Client: How does an antibody grip a helical surface where leucines and isoleucines lie among arginines and acidic side chains? My target is the antitoxin VbhA domain-containing protein from Rathayibacter.

Target sequence: MASSSRRWHVGAIVARVRASSAISASGLDTAARAARKLDVLRIADLVDAGRLTSEQAVEQFLRIVDEVSAGPSTSPNPILNG

Starting antibody Fv: VH: EVQLVQSGAEVKKPGESLKISCKGSGYTGIINIIGWVRQMPGKGLEWMGDIDLNYGNTTYSEKFKVQVTISADKSISTAYLQWSSLKASDTAMYYCARDDGRLYDGYGWIFAYWGQGTLVTVSS VL: DIVMTQTPLSLSVTPGQPASISCRSSQSLLHKKKGTNLHWYLQKPGQSPQLLIYKVSNRYSGVPDRFSGSGSGTDFTLKISRVEAEDVGVYYCSQSGPFSTTFGQGTKVEIK

Computed backbone of the complex, before any changes:
Amino acid sequence: MASSSRRWHVGAIVARVRASSAISASGLDTAARAARKLDVLRIADLVDAGRLTSEQAVEQFLRIVDEVSAGPSTSPNPILNG
Amino acid sequence: EVQLVQSGAEVKKPGESLKISCKGSGYTGIINIIGWVRQMPGKGLEWMGDIDLNYGNTTYSEKFKVQVTISADKSISTAYLQWSSLKASDTAMYYCARDDGRLYDGYGWIFAYWGQGTLVTVSS
Amino acid sequence: DIVMTQTPLSLSVTPGQPASISCRSSQSLLHKKKGTNLHWYLQKPGQSPQLLIYKVSNRYSGVPDRFSGSGSGTDFTLKISRVEAEDVGVYYCSQSGPFSTTFGQGTKVEIK
């Protein structure tokens, strides 16, 4: 779709991939990872609809990266984050 | 729980300005849109427009885009509806509403949560 | 804008009897990828609107089984299988797209 492809910068595509990868690598349980993956799709839908810019979407995708990196830890060394 | 709390009733004269508010709480989703809906006395619902609280991006109904300004202050999770010069025909109940974030399908909003309404009376 | 037309505009129902409300859009609401964004709301007397049915036929959380929605394209129906006193109010259909939402005129449901 030509109008939706115009809304996507390379940087936003990269940030979307980073968010999806961060969710998959997170310590979240299966249901929580699925919920965050849906958030990625919803942000992408807003860009496709023209309701968000690529720059705004980058910010939202990177916010997901930060949030899932700070989520509940399944690591045996939780005090290492900081 | 998600709540939308609106500012109190207003009694105004034609030509006066007005800004009413809708404060959201309890919402944890990443998509953060609040819409405004007018209901004139004895009449139905009319969507006026909406705003993304994160970015201030607005969408207006064609009918309302030159009549009102929709704005937000994201630091306090609040959307605003504003008139620069009220008319008697602005007398109505004004609701804010939002999606619950899980229903959005990328196409249109599904207003799952509604504020209590703000009655605006403009008497000539 | 897509015009939403409801019939009837007023409906008086004996308690326990079924009720049916029709909603017609001026354009097809069929979408290849996103489903049909046709929704139903109830505004009880003195209250804010509440969501009943979203995307044609999905009951929102807490909505009783007696409410059901159906239809496609331009023609949609809300049914109440057994009307109860708490069901009185004005029912609105709506459509939503990325840049607009429009509501029907409303159907007032009363108990006789």

Consultant: It has to cover nonpolar patches without burying charges unpaired. The structures and outcomes we discuss are a model's predictions, plausible but unverified by experiment. H: and L: mark the antibody's heavy and light chains, each numbered sequentially, and target residues have no prefix.

Client: Could L:K34Y, in CDR-L1, strengthen predicted binding?

Consultant: No, it is predicted to reduce binding. The lysine forms a salt bridge with D45, whereas the tyrosine variant has no dependable pose. The trouble may be fitting a bulky ring here, rather than simply losing the charge.

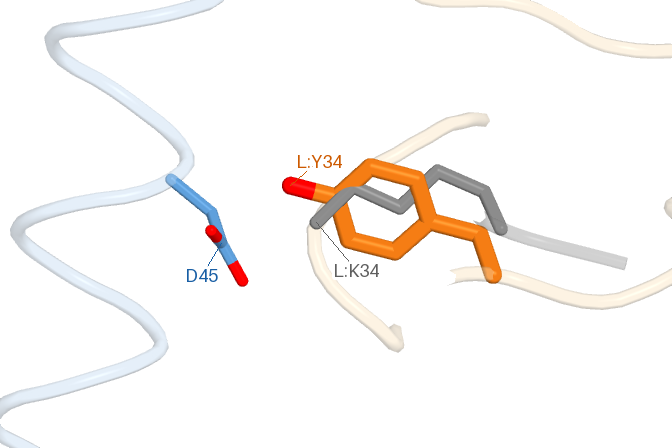
L:K34Y beside target D45, with the old side chain gray, the new one orange and target residues blue. Here and below, any dashes link polar atoms that lie close in one sampled model; the text goes by what most predictions agree on, which may be fewer bonds.

Client: Evaluate H:I31E in CDR-H1: better binder, worse binder, or equivalent?

Consultant: A worse binder, as modelled. The isoleucine rests against R42 and L46, and with glutamate the antibody cannot be placed reliably. Despite the nearby arginine, a carboxylate probably makes a poor cover for this partly nonpolar patch.

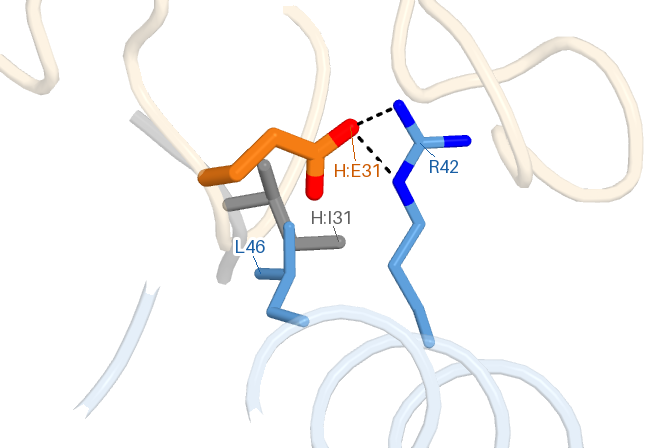
H:I31E with target R42 and L46.

Client: Is H:I33D, in the same loop, worse at binding than the parent sequence?

Consultant: Yes, it is predicted to be worse. The isoleucine only grazes R51, and the variant's binding geometry is uncertain, so the contacts don't explain the loss.

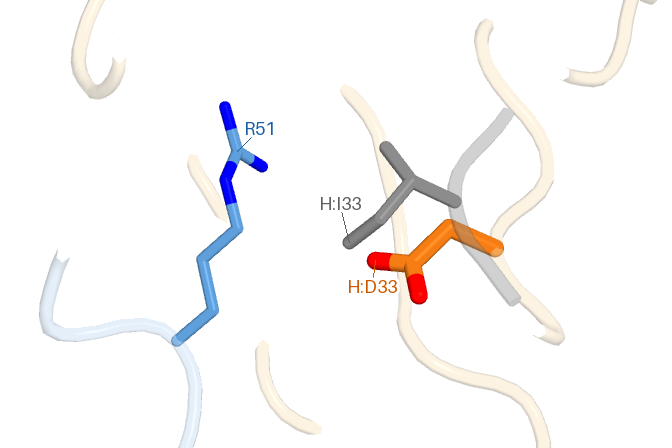
H:I33D with target R51.

Client: How's binding affected by H:N57H in CDR-H2?

Consultant: Negatively, and the predicted loss is large. Asparagine hydrogen-bonds to Q56 and the backbone of R51, while histidine yields no trustworthy complex. Its larger ring may be unable to reproduce that bonding geometry.

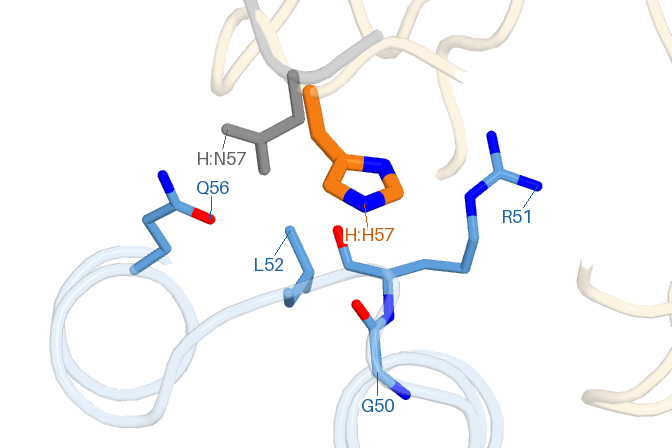
H:N57H laid onto the parent pose, with target G50, R51, L52 and Q56.

Client: Could H:T59E, also in CDR-H2, boost modelled binding?

Consultant: No, binding is expected to fall. Threonine hydrogen-bonds to R51. Glutamate could in principle pair with that arginine, yet no clear pose emerges. It may be too long, or repel H:D50, which already pairs with R51.

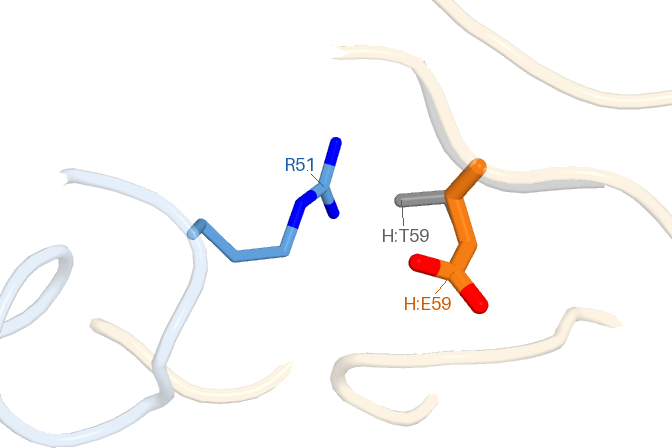
H:T59E laid onto the parent pose, with target R51.

Client: Evaluate H:D52M in CDR-H2 together with H:D105N in CDR-H3: better, worse, or equivalent?

Consultant: A far better binder by prediction, and this becomes the parent sequence. Methionine packs against L52, which the aspartate hardly reaches. H:D105 lies at the edge of D45, while its replacement brushes R42. Elsewhere, H:I30 gains packing with R63, H:I31 with Q60, and L:K34 with D45.

Covering a leucine with a nonpolar side chain and removing an acid near another acid could both help. This step cannot separate their contributions.

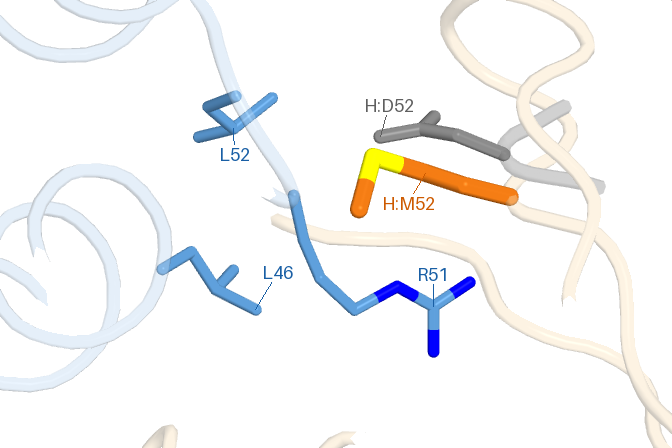
H:D52M with target L46, R51 and L52.

Client: Is L:F99L, in CDR-L3, worse than this new parent sequence?

Consultant: No, their predicted binding is comparable, so phenylalanine stays. Its ring lies against A49 and R51, which leucine only skims. H:M52 picks up R51 while H:I30 loses R63. The ring's packing seems dispensable or readily compensated.

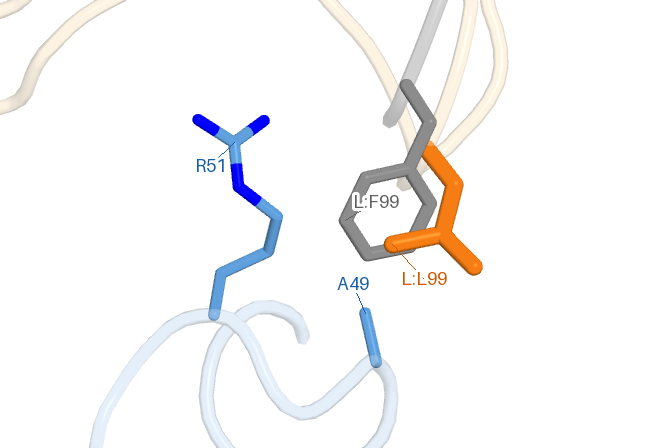
L:F99L with target A49 and R51.

Client: How's binding affected by H:M52R?

Consultant: Very negatively, in the model. Methionine's packing on L52 gives way to a complex with no settled arrangement. Arginine would put a charge beside that leucine and near the positive R51. Given the earlier aspartate too, this position appears to prefer a nonpolar side chain.

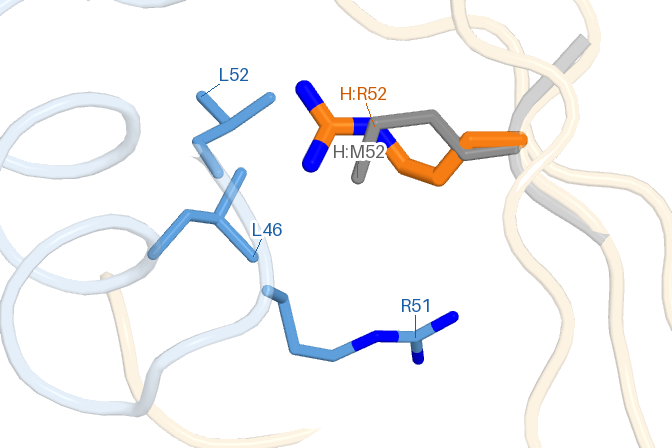
H:M52R laid onto the parent pose, with target L46, R51 and L52.

Client: Could L:K34S improve computed binding?

Consultant: No, binding is predicted to stay level, and lysine is kept. Serine gives up the packing and salt bridge with D45, and L:F99 loses A49. However, L:K33 now pairs with D48 and H:N105 hydrogen-bonds to R42. Neighbours apparently compensate when the replacement is small, which suggests that tyrosine's problem is its bulk.

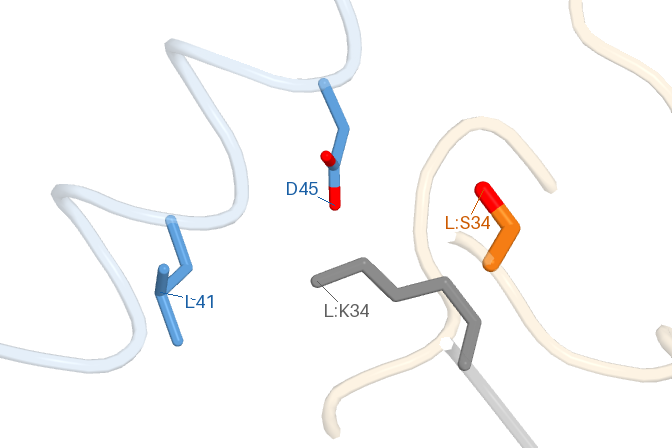
L:K34S with target L41 and D45.

Client: How would you rate H:Y107P in CDR-H3: better, worse, or equivalent?

Consultant: A better binder, as computed, so it joins the parent sequence. Tyrosine has no lasting contact with the target. Proline fits against D45 and A49, and its backbone hydrogen-bonds to R51, although H:I30 loses R63 and L:F99 loses R51. Proline's constrained ring may hold the loop in a shape that suits the helix.

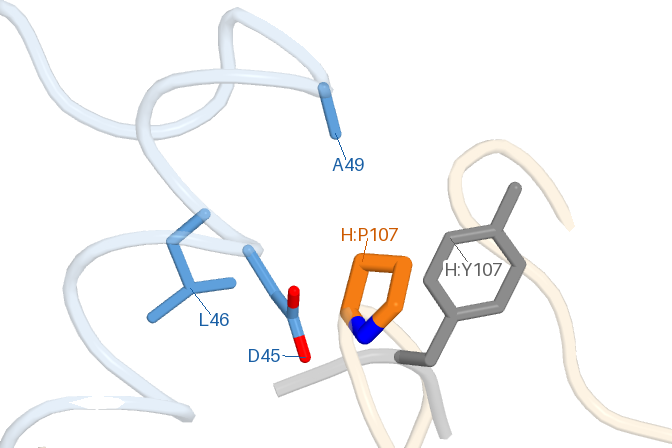
H:Y107P with target D45, L46 and A49.

Client: Does the neighbouring change H:G106W bind worse than that parent sequence?

Consultant: Yes, it is expected to bind worse. Glycine lightly touches R42 and D45. Tryptophan packs against D45 and L:F99 regains R51, but L:K34 loses its packing with D45. Covering an acid with a large ring may be a poor trade, or the loop may need glycine's flexibility.

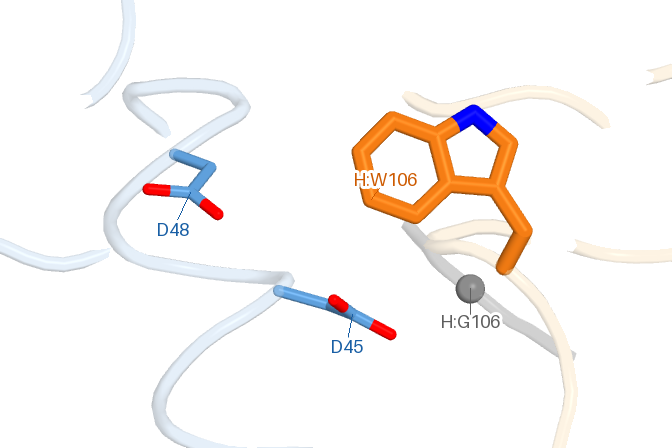
H:G106W with target D45 and D48, the parent laid onto the new pose.

Client: What does H:Y55F, in CDR-H2, do to binding?

Consultant: Very little, by prediction, so tyrosine remains. Both rings contact L52, Q56, E59 and Q60. Phenylalanine forfeits hydrogen bonds to E59, Q60 and the Q56 backbone. Meanwhile the H:I30 backbone gains one to Q60, and H:W109 loses R51. The ring seems to matter more than the hydroxyl, whose bonds may only repay the cost of shedding water.

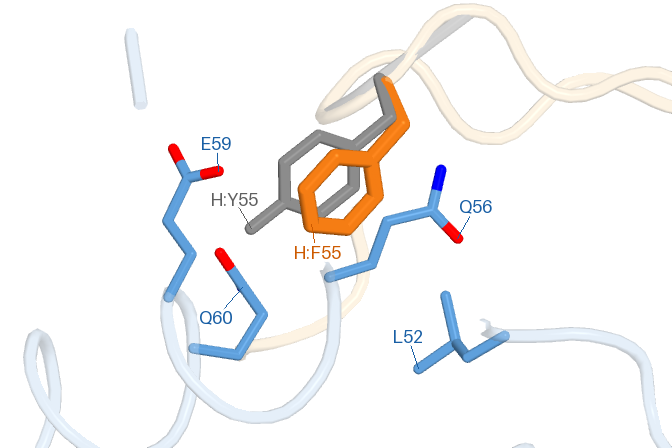
H:Y55F with target L52, Q56, E59 and Q60, the parent laid onto the new pose.

Client: Could H:D99L with H:Y104I, both in CDR-H3, strengthen predicted binding?

Consultant: No, the pair is expected to weaken it. Leucine loses the aspartate's salt bridge to R42 and finds no stable contact. H:Y104 lies across L38, L41, R42 and D45 and hydrogen-bonds to D45, whereas isoleucine merely grazes R42. The pose shifts, costing H:Y55 its bond to the Q56 backbone and H:P107 its packing on D45 and A49. Losing the broad ring is a plausible cause, but neither change is tested alone.

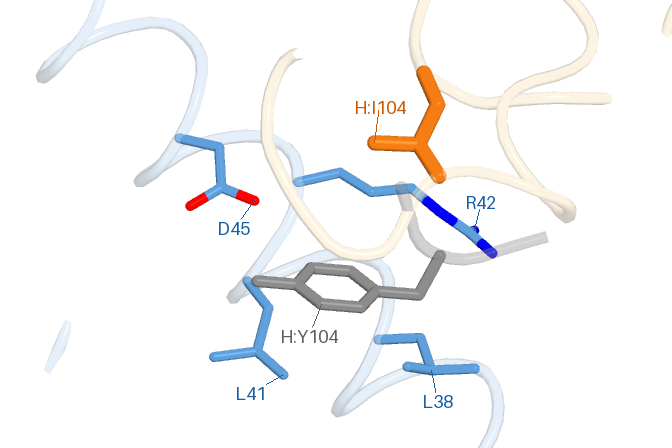
H:Y104I with target L38, L41, R42 and D45.

Client: Evaluate H:D50G in CDR-H2 with H:G106N: better, worse, or equivalent?

Consultant: A far worse binder in the model. In the parent sequence, H:D50 forms a salt bridge with R51 and H:G106 skims R42 and D45. The variant has no reliable placement. Depriving R51 of its counter-charge could hurt, as could replacing the glycine, and their shares are unknown.

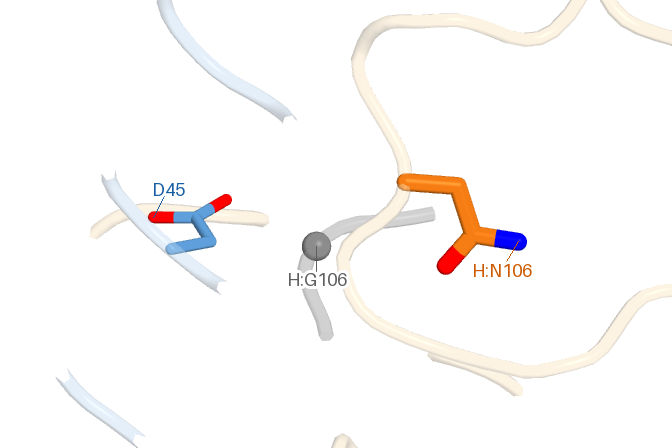
H:G106N laid onto the parent pose, with target D45.

Client: With H:P107 now present, is L:F99L worse than the parent sequence?

Consultant: No, they are again predicted to be comparable, and phenylalanine stays. Either side chain only brushes A49 here, so there seems little to gain or lose.

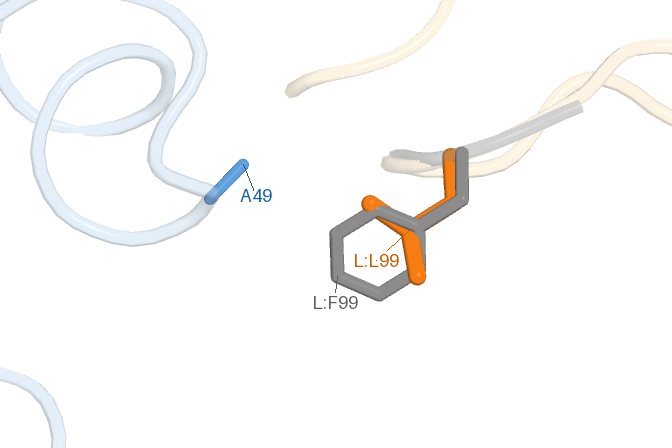
L:F99L with target A49, the parent laid onto the new pose.

Client: How's binding affected by H:D99Y?

Consultant: Positively, according to the prediction, and the change is kept. The salt bridge to R42 becomes a glancing contact. H:I30 gains a backbone hydrogen bond to D39 and packing with R63, and H:I31 gains I43. In exchange, H:N57 loses its bond to Q56, H:P107 loses A49, and H:W109 loses R51. The benefit may be indirect, through better seating of CDR-H1. It also suggests that the lost salt bridge alone doesn't explain the H:D99L and H:Y104I result.

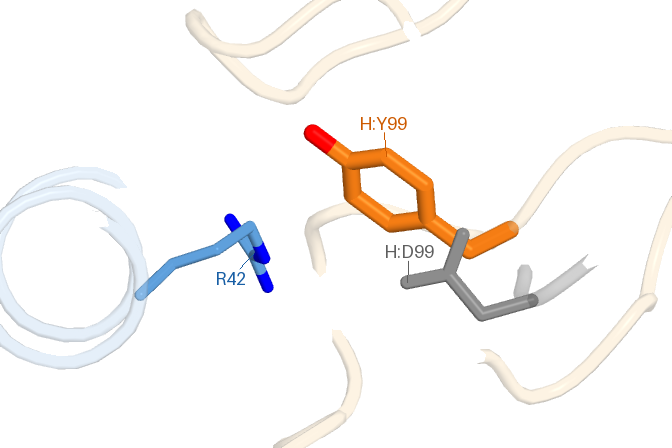
H:D99Y with target R42.

Client: Which design ranks best overall?

Consultant: The one carrying H:D52M, H:D99Y, H:D105N and H:Y107P. It is predicted to bind far better than the start, with a confidently modelled interface.

Its sequence: VH: EVQLVQSGAEVKKPGESLKISCKGSGYTGIINIIGWVRQMPGKGLEWMGDIMLNYGNTTYSEKFKVQVTISADKSISTAYLQWSSLKASDTAMYYCARYDGRLYNGPGWIFAYWGQGTLVTVSS VL: DIVMTQTPLSLSVTPGQPASISCRSSQSLLHKKKGTNLHWYLQKPGQSPQLLIYKVSNRYSGVPDRFSGSGSGTDFTLKISRVEAEDVGVYYCSQSGPFSTTFGQGTKVEIK

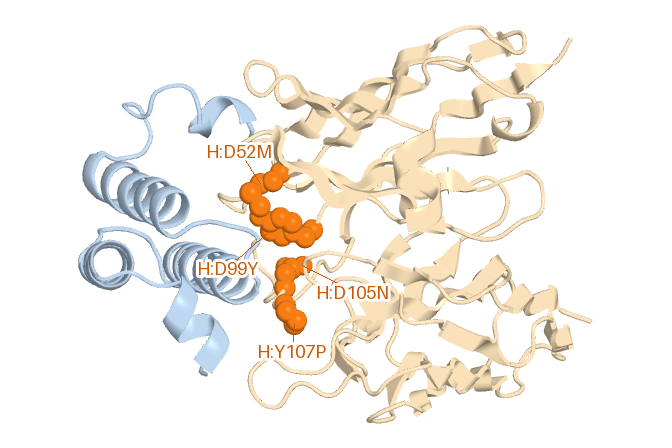
The whole final complex, with the target pale blue, the binder pale orange and side chains that differ from the start as orange spheres.

Client: So what does this target want from a binder?

Consultant: The predictions favor nonpolar cover from H:I30 and H:I31 over I43, L46 and I64, and from H:M52 on L52. They favor aromatic rings at H:Y55 against L52 and Q56, H:Y104 against L38 and L41, and the untested H:W109 against R42 and L46. R51 takes polar partners: the acid H:D50, the small hydroxyl of H:T59 and the backbone of L:P98. In CDR-H3, H:P107 and H:Y99 are favored, perhaps for shaping the fit.

They also favor keeping H:I33, H:N57 and H:G106, while L:F99 tolerates leucine, H:Y55 phenylalanine, and L:K34 serine, even though that lysine pairs with D45 and D48 in the final model. They argue against acids in place of H:I31, H:I33 or H:T59, a charge in place of H:M52, and rings in place of L:K34, H:N57 or H:G106. An opposite charge nearby on the target is not enough to make a charged side chain favorable.